# Substitutions in a minibinder against serine acetyltransferase

Target, serine acetyltransferase: MDEPCDIGEGTRIWHFCHVSAGARIGRDCVLGQNVFVAGTAVIGDGVRIQNNVSVYDGALVEDDVFLGPSAVLTNVVNPRAQIDRRAFLDRTRIRRGATVGANATIVCGVTIGRHAFIGAGAVVTRDVPDYALVTGVPARRTGWMSRHGHKLVASRDGLMRCPESGYRYERRGDIVRCLDLDEDAPLPAPRAPLPAPRAAAARHYRDLPPAEGDEG

Starting minibinder: SNNERVMAELMALRSQIVSVHVAFAYQVMEGDVDHEALLEAARRIREKVERILEENPDLNPQVRQMGQAVLQPVRTVQSIVREQQAIDEAQ

A model of the two together, with the target as the first chain:
Amino acid sequence: MDEPCDIGEGTRIWHFCHVSAGARIGRDCVLGQNVFVAGTAVIGDGVRIQNNVSVYDGALVEDDVFLGPSAVLTNVVNPRAQIDRRAFLDRTRIRRGATVGANATIVCGVTIGRHAFIGAGAVVTRDVPDYALVTGVPARRTGWMSRHGHKLVASRDGLMRCPESGYRYERRGDIVRCLDLDEDAPLPAPRAPLPAPRAAAARHYRDLPPAEGDEG
Amino acid sequence: SNNERVMAELMALRSQIVSVHVAFAYQVMEGDVDHEALLEAARRIREKVERILEENPDLNPQVRQMGQAVLQPVRTVQSIVREQQAIDEAQ
């Protein structure tokens, strides 16, 4: 029996995952244990989804997104309305390169901007700008994050800088952009990465005993 | 199977505690937090999870681990609501 779902080449799926009929998952993704993907969900390329994540109907998860352990993309109806008509019109979208921290909750209809960083345990109830770092319940912006995953540090020249790359970022209100790398360009390759045996030796999921799910 | 039934129940309870968490966030934004209702909802969810785990001692380890994982956000919600209650009652 054919499963009517589209899973790209190189995507790895760990034990106890459920990918519903109709779901689309791109290339080179990694889905941890006990991940659920609903039939109308669309997941791009290079997405990493940690243990115990549910990607419900209507979710659009763009390339290179990281969803931390037990993160939730809800389709919860507003308690007062009991009807969530906006869930069909205003889908949850997590844009390219964003990170959603462990146990964070993204309310339906919200757009998480490119390279935004959602802090662990945050509850996001409204759109998050590109590069924003948001934390808390309800989530509020507490900073800006570089594409390398570091909190941006203000400089005397009115720009923000990544402490790892030195890349410059310009902020105009809620609009942040990188001045040293085109928005659509991939990050440059890391310099001399450590040898692969740590990654290869530790994570043959087909050969591992049941994991405890302690990524956080 | 029993493991599948229990997993479905635990995922539903996970969804319910998420709803309580989201309701708290909105009530903080509105400045009108119903602490007792939120704590009671969280307590009922905790008791249901604990009952499920107690009544099904031979669950496979990963289903049992999911049950324990649901309890963590329950404790988190109770903690943050109690902190907010102390703030609100001091005013």
């Amino acid at each position: 029996m054919d499963e009517p779902c589209d899973i790209g080449e190189g995507t790895r799926i760990w034990h106890f995952c459920h990918v519903s009929a109709g779901a689309r998952i791109g290339r080179d993704c990694v889905l941890g244990q006990n991940v659920f993907v609903a039939g109308t969900a669309v997941i791009g390329d290079g997405v990493r989804i940690q243990n115990n994540v549910s990607v419900y109907d209507g979710a659009l998860v763009e390339d290179d997104v990281f969803l931390g352990p037990s993160a939730v993309l809800t389709n919860v109806v507003n308690p007062r309305a009991q009807i969530d008509r906006r869930a069909f019109l205003d889908r949850t979208r997590i844009r390219r390169g964003a990170t959603v921290g462990a146990n964070a909750t993204i309310v339906c209809g919200v757009t998480i901007g490119r390279h935004a960083f959602i802090g662990a345990g945050a509850v996001v109830t409204r759109d998050v700008p590109d590069y924003a770092l948001v934390t808390g319940v309800p989530a509020r912006r507490t900073g800006w994050m570089s594409r390398h995953g570091h909190k941006l540090v203000a400089s005397r020249d009115g720009l923000m800088r990544c402490p790892e790359s030195g890349y410059r970022y310009e902020r105009r209100g809620d609009i942040v952009r990188c001045l040293d790398l085109d928005e659509d360009a991939p990050l440059p390759a890391p310099r001399a990465p450590l040898p692969a045996p740590r990654a290869a030796a530790a994570r043959h999921y087909r050969d591992l005993p049941p994991a405890e799910g302690d990524e956080g | 199977s029993n493991n599948e039934r229990v997993m479905a129940e635990l995922m539903a309870l996970r969804s319910q505690i998420v709803s309580v968490h989201v309701a708290f966030a909105y009530q903080v934004m509105e400045g009108d937090v119903d602490h007792e209702a939120l704590l009671e909802a969280a307590r009922r969810i905790r008791e249901k999870v604990e009952r499920i785990l107690e009544e099904n001692p031979d669950l496979n380890p990963q289903v049992r681990q999911m049950g324990q994982a649901v309890l963590q956000p329950v404790r988190t919600v109770q903690s943050i609501v109690r902190e907010q209650q102390a703030i609100d009652e001091a005013q």

Every structure here, and every gain, loss or lack of change in binding, was computed rather than measured.

1. The first step made M7Q and V22W in helix 1 of the starting binder, the initial reference. M7 had grazed target N34, and V22 had rested against target V107. The variant was predicted to lower affinity and was set aside. It could not be placed reliably on the target; tryptophan may have been too large for the valine's site, but the two effects were not separated.

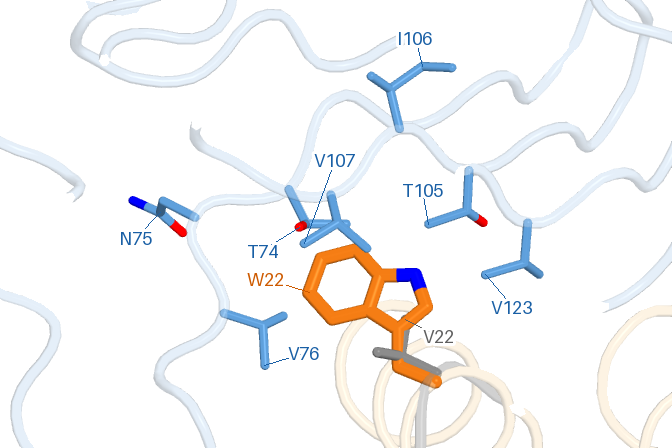
V22W laid onto the earlier pose near target T105, V107 and V123, with the old side chain gray, the new one orange and target residues blue. Dashes in these pictures mark polar contacts in a single prediction; a bond that most other predictions lack is treated as absent in the text.

2. I80Q replaced a helix 3 isoleucine that lay against target V137. Compared with the reference, predicted binding was far better, and this variant took its place. Q80 formed a hydrogen bond to the backbone of target G121. Loops often leave backbone groups available, and satisfying one was probably worth more than the lost hydrophobic contact.

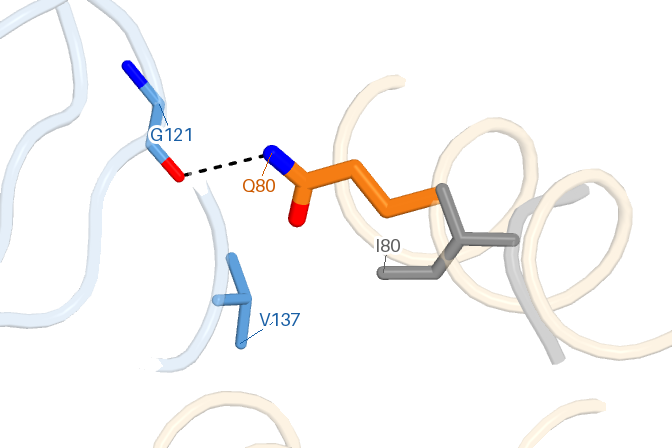
I80Q beside target G121 and V137.

3. F24I and Q80F changed the binder's ring on target V137 and its hydrogen bond partner for target G121. Modelled binding was greatly diminished, and the reference stood. No dependable pose emerged. A phenylalanine side chain cannot make the glutamine's bond, a plausible cost, although F24I may have contributed.

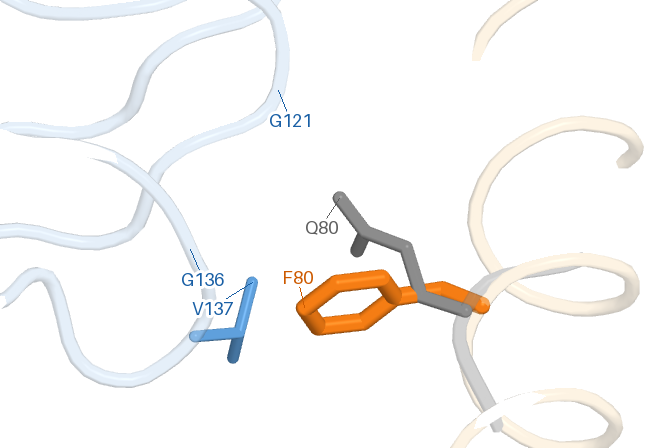
Q80F laid onto the earlier pose, with target G121, G136 and V137.

4. H21W enlarged a helix 1 residue that touched target V123. Relative to the reference, predicted binding deteriorated, so histidine stayed. The tryptophan contacted both V123 and V137 of the target, and the contacts alone did not explain the loss.

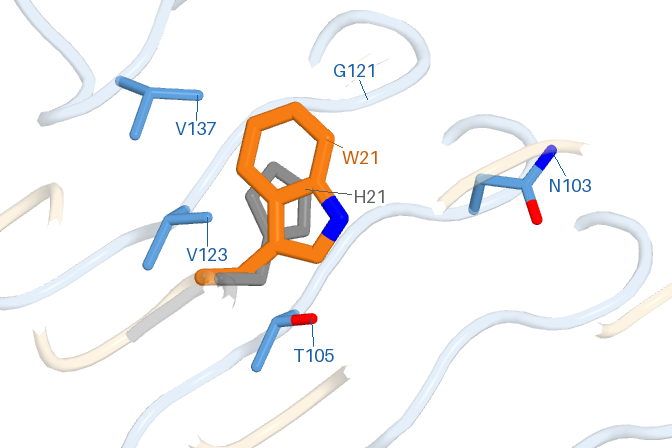
H21W among target G121, V123 and V137.

5. A25Y and Q80S came together. Binder A25 had nestled against target V123 and P138, while Q80 had bonded to target G121. The pair was predicted to be strongly affinity-lowering and was dropped. With no trustworthy pose, the cause remained open: tyrosine may have crowded the interface, serine may have been too short to reach the backbone, or both.

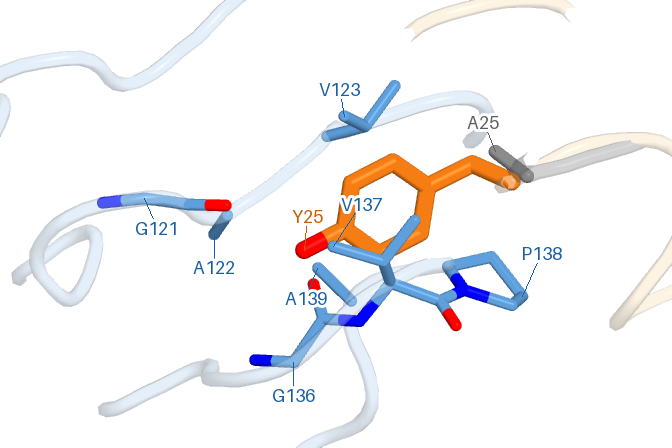
A25Y laid onto the earlier pose, near target V123, V137 and P138.

6. R14M and Y26S altered two helix 1 positions. R14 had hydrogen bonded to target S54 and the backbones of N52 and S70, and Y26 had leaned on target N78 and T125. Against the reference, the prediction was far worse, and neither substitution was kept. The variant had no convincing placement. Losing the polar bonds, the aromatic packing or both could have been responsible.

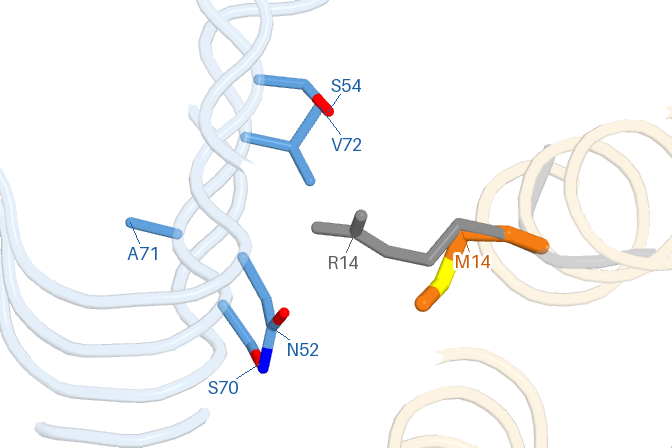
R14M laid onto the earlier pose, with target N52, S54 and S70.

7. P73R replaced a helix 3 proline that only brushed target N103. Computed binding was enhanced, and the mutant became the reference. R73 lay along target N103 and hydrogen bonded to T105 and the backbones of S70 and N103, while binder R14 gave up its own bond to S70. The new network probably outweighed that loss, and removing a proline may also have steadied the helix.

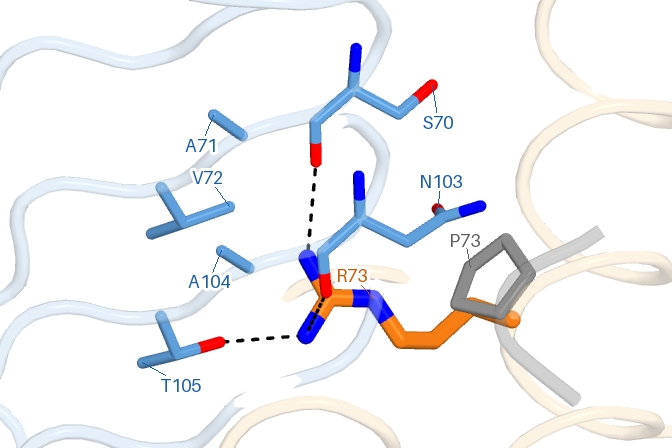
P73R with target S70, N103 and T105.

8. S19K and T76L changed binder residues in marginal contact with target V76 and N103, respectively. Predicted binding improved over the reference, and both were carried forward. K19 found no lasting partner on the target, whereas L76 settled against N103. That packing suggested a reason for the gain, but neither substitution was tested alone.

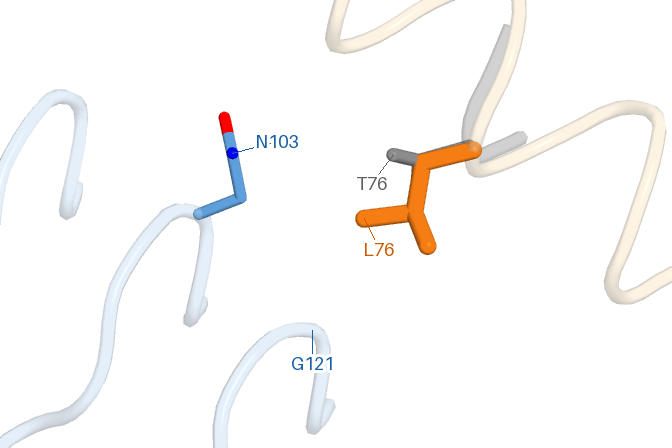
T76L beside target N103 and G121.

9. Q62H changed a helix 3 glutamine that sat on target F16 and made a backbone hydrogen bond to target N34. The variant was predicted to preserve affinity, and the reference was retained. Histidine kept both interactions, presumably because a backbone bond asks little of the side chain.

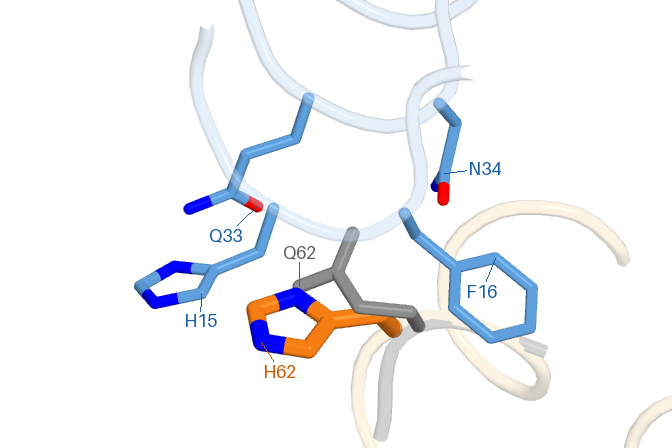
Q62H near target F16 and N34.

10. R14L removed the binder arginine that bonded to target S54 and the N52 backbone and touched V72. It was computed to be about equivalent to the reference and was not adopted. Leucine barely reached target S54, so the arginine's bonds seemed dispensable here. That cast some suspicion on Y26S in step 6, although that variant had carried methionine at 14 and lacked R73.

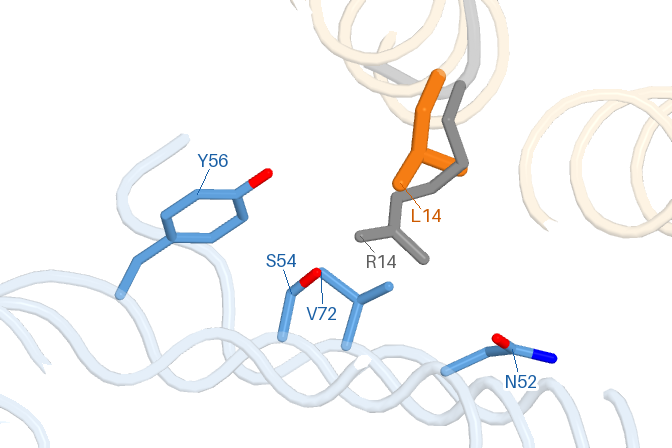
R14L with target N52, S54, Y56 and V72.

11. F24H and Q72S changed the binder's phenylalanine on target V137 and a glutamine that skimmed target N103. Modelled binding was essentially preserved, and the reference stayed. H24 still met V137, while S72 had no stable target contact. Elsewhere, binder M7 gained packing with target N34, binder H21 gained packing and a hydrogen bond at the target's G121 backbone, and binder Q62 lost its bond to N34. These shifts may have roughly cancelled.

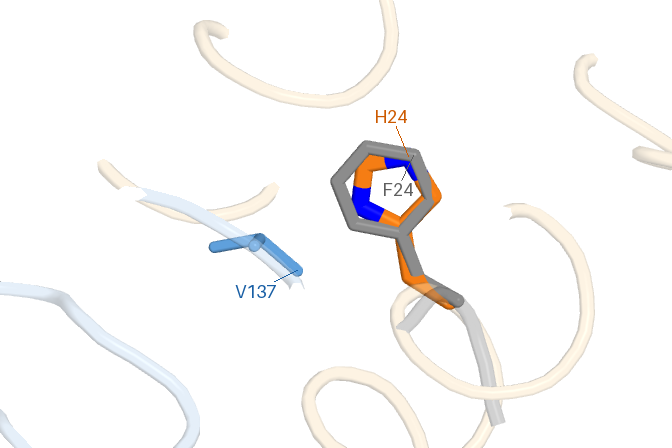
F24H beside target V137.

12. A25I put a branched side chain where the binder's alanine met target V123 and P138. Relative to the reference, predicted binding deteriorated sharply, and alanine was kept. No reliable pose was found. As with the tyrosine variant in step 5, the simplest reading was that this site had little room beyond a methyl group.

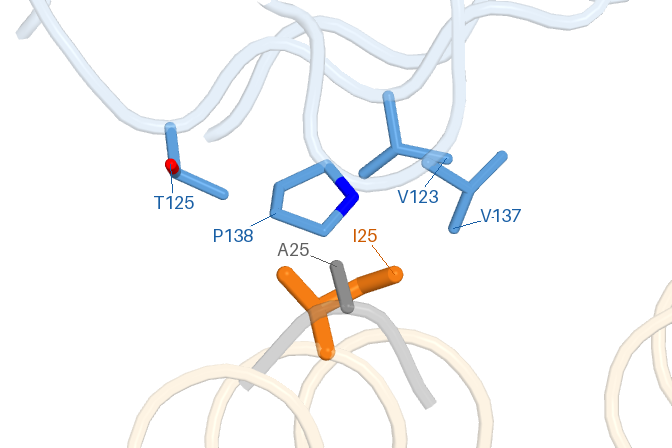
A25I laid onto the earlier pose, among target V123, T125, V137 and P138.

13. V18K replaced a helix 1 valine seated on target V72. The substitution was predicted to lower affinity severely and was discarded. Lysine reached target V72 and T74, but binder R14 lost its contact with V72. Partly burying a charge against a hydrophobic residue, one turn from an arginine, was probably costly.

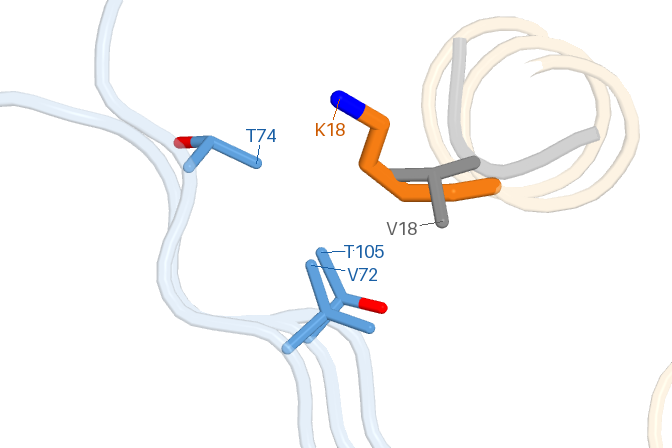
V18K with target V72, T74 and T105.

14. Q62L returned to the binder glutamine that contacted target F16 and N34. The prediction came out about level with the reference, which was kept. Leucine lay against target H15, F16 and Q33 without the backbone bond to N34, so broader packing may have made up for that bond.

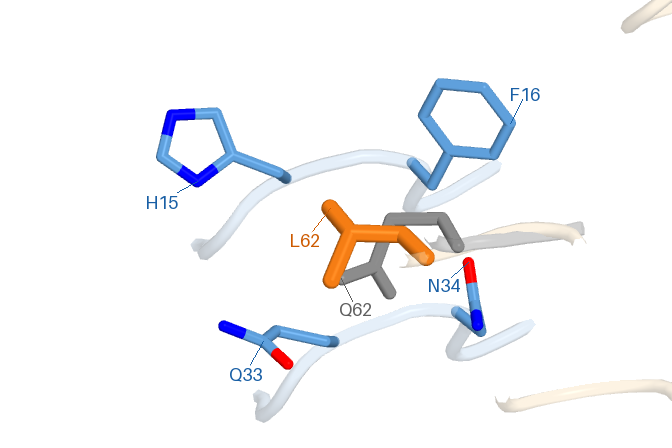
Q62L near target H15, F16, Q33 and N34.

15. M29L exchanged a helix 1 methionine that rested on target T125 and P138. Computed binding was about the same, and the substitution was not taken up. Leucine touched the same residues, as might be expected of a hydrophobic side chain of similar size.

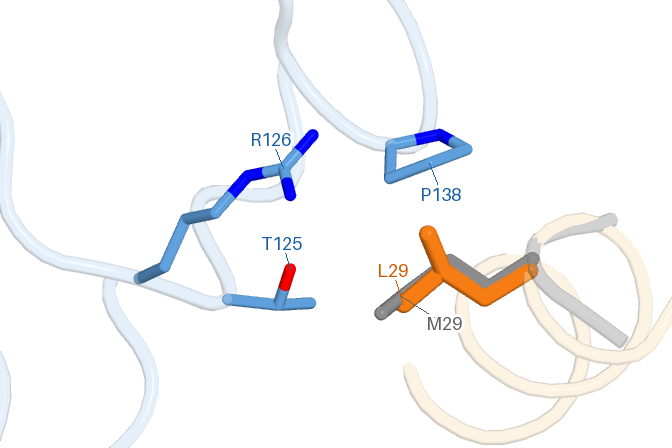
M29L beside target T125, R126 and P138.

The best design overall was the reference from step 8, carrying S19K, P73R, T76L and I80Q, and it was predicted to bind far better than the start.

Its sequence: SNNERVMAELMALRSQIVKVHVAFAYQVMEGDVDHEALLEAARRIREKVERILEENPDLNPQVRQMGQAVLQRVRLVQSQVREQQAIDEAQ

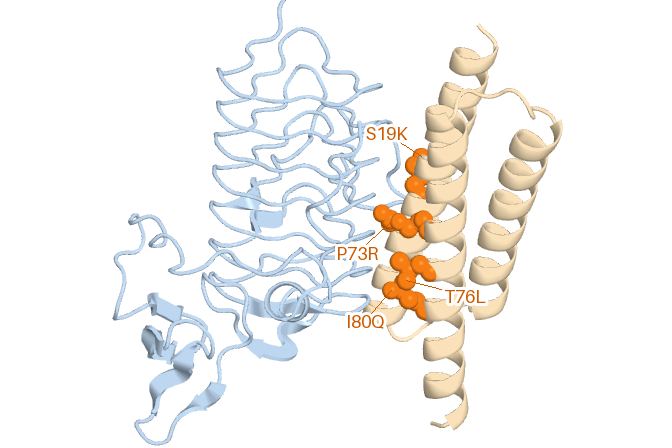
The final complex, with the target pale blue, the binder pale orange and side chains that differ from the start as orange spheres.

The predictions favored a binder that laid a largely hydrophobic helix 1 face on the target's loops: V18 on target V72, V22 on V107, and H21, F24, A25, Y26, V28 and M29 across target V123, T125, V137 and P138. From helix 3 they favored long polar side chains able to reach the target's backbone, above all glutamine at 80 for G121, and then arginine at 73 for S70 and N103. Leucine at 76, against target N103, was favored in company with lysine at 19.

Other binder positions were more forgiving: 14 and 29 accepted leucine, 62 accepted histidine or leucine, and 24 accepted histidine alongside Q72S. The predictions argued against bulk at 25, lysine at 18 and tryptophan at 21. On the weaker evidence of paired substitutions, they also discouraged tryptophan at 22, serine at 26, and phenylalanine or serine at 80.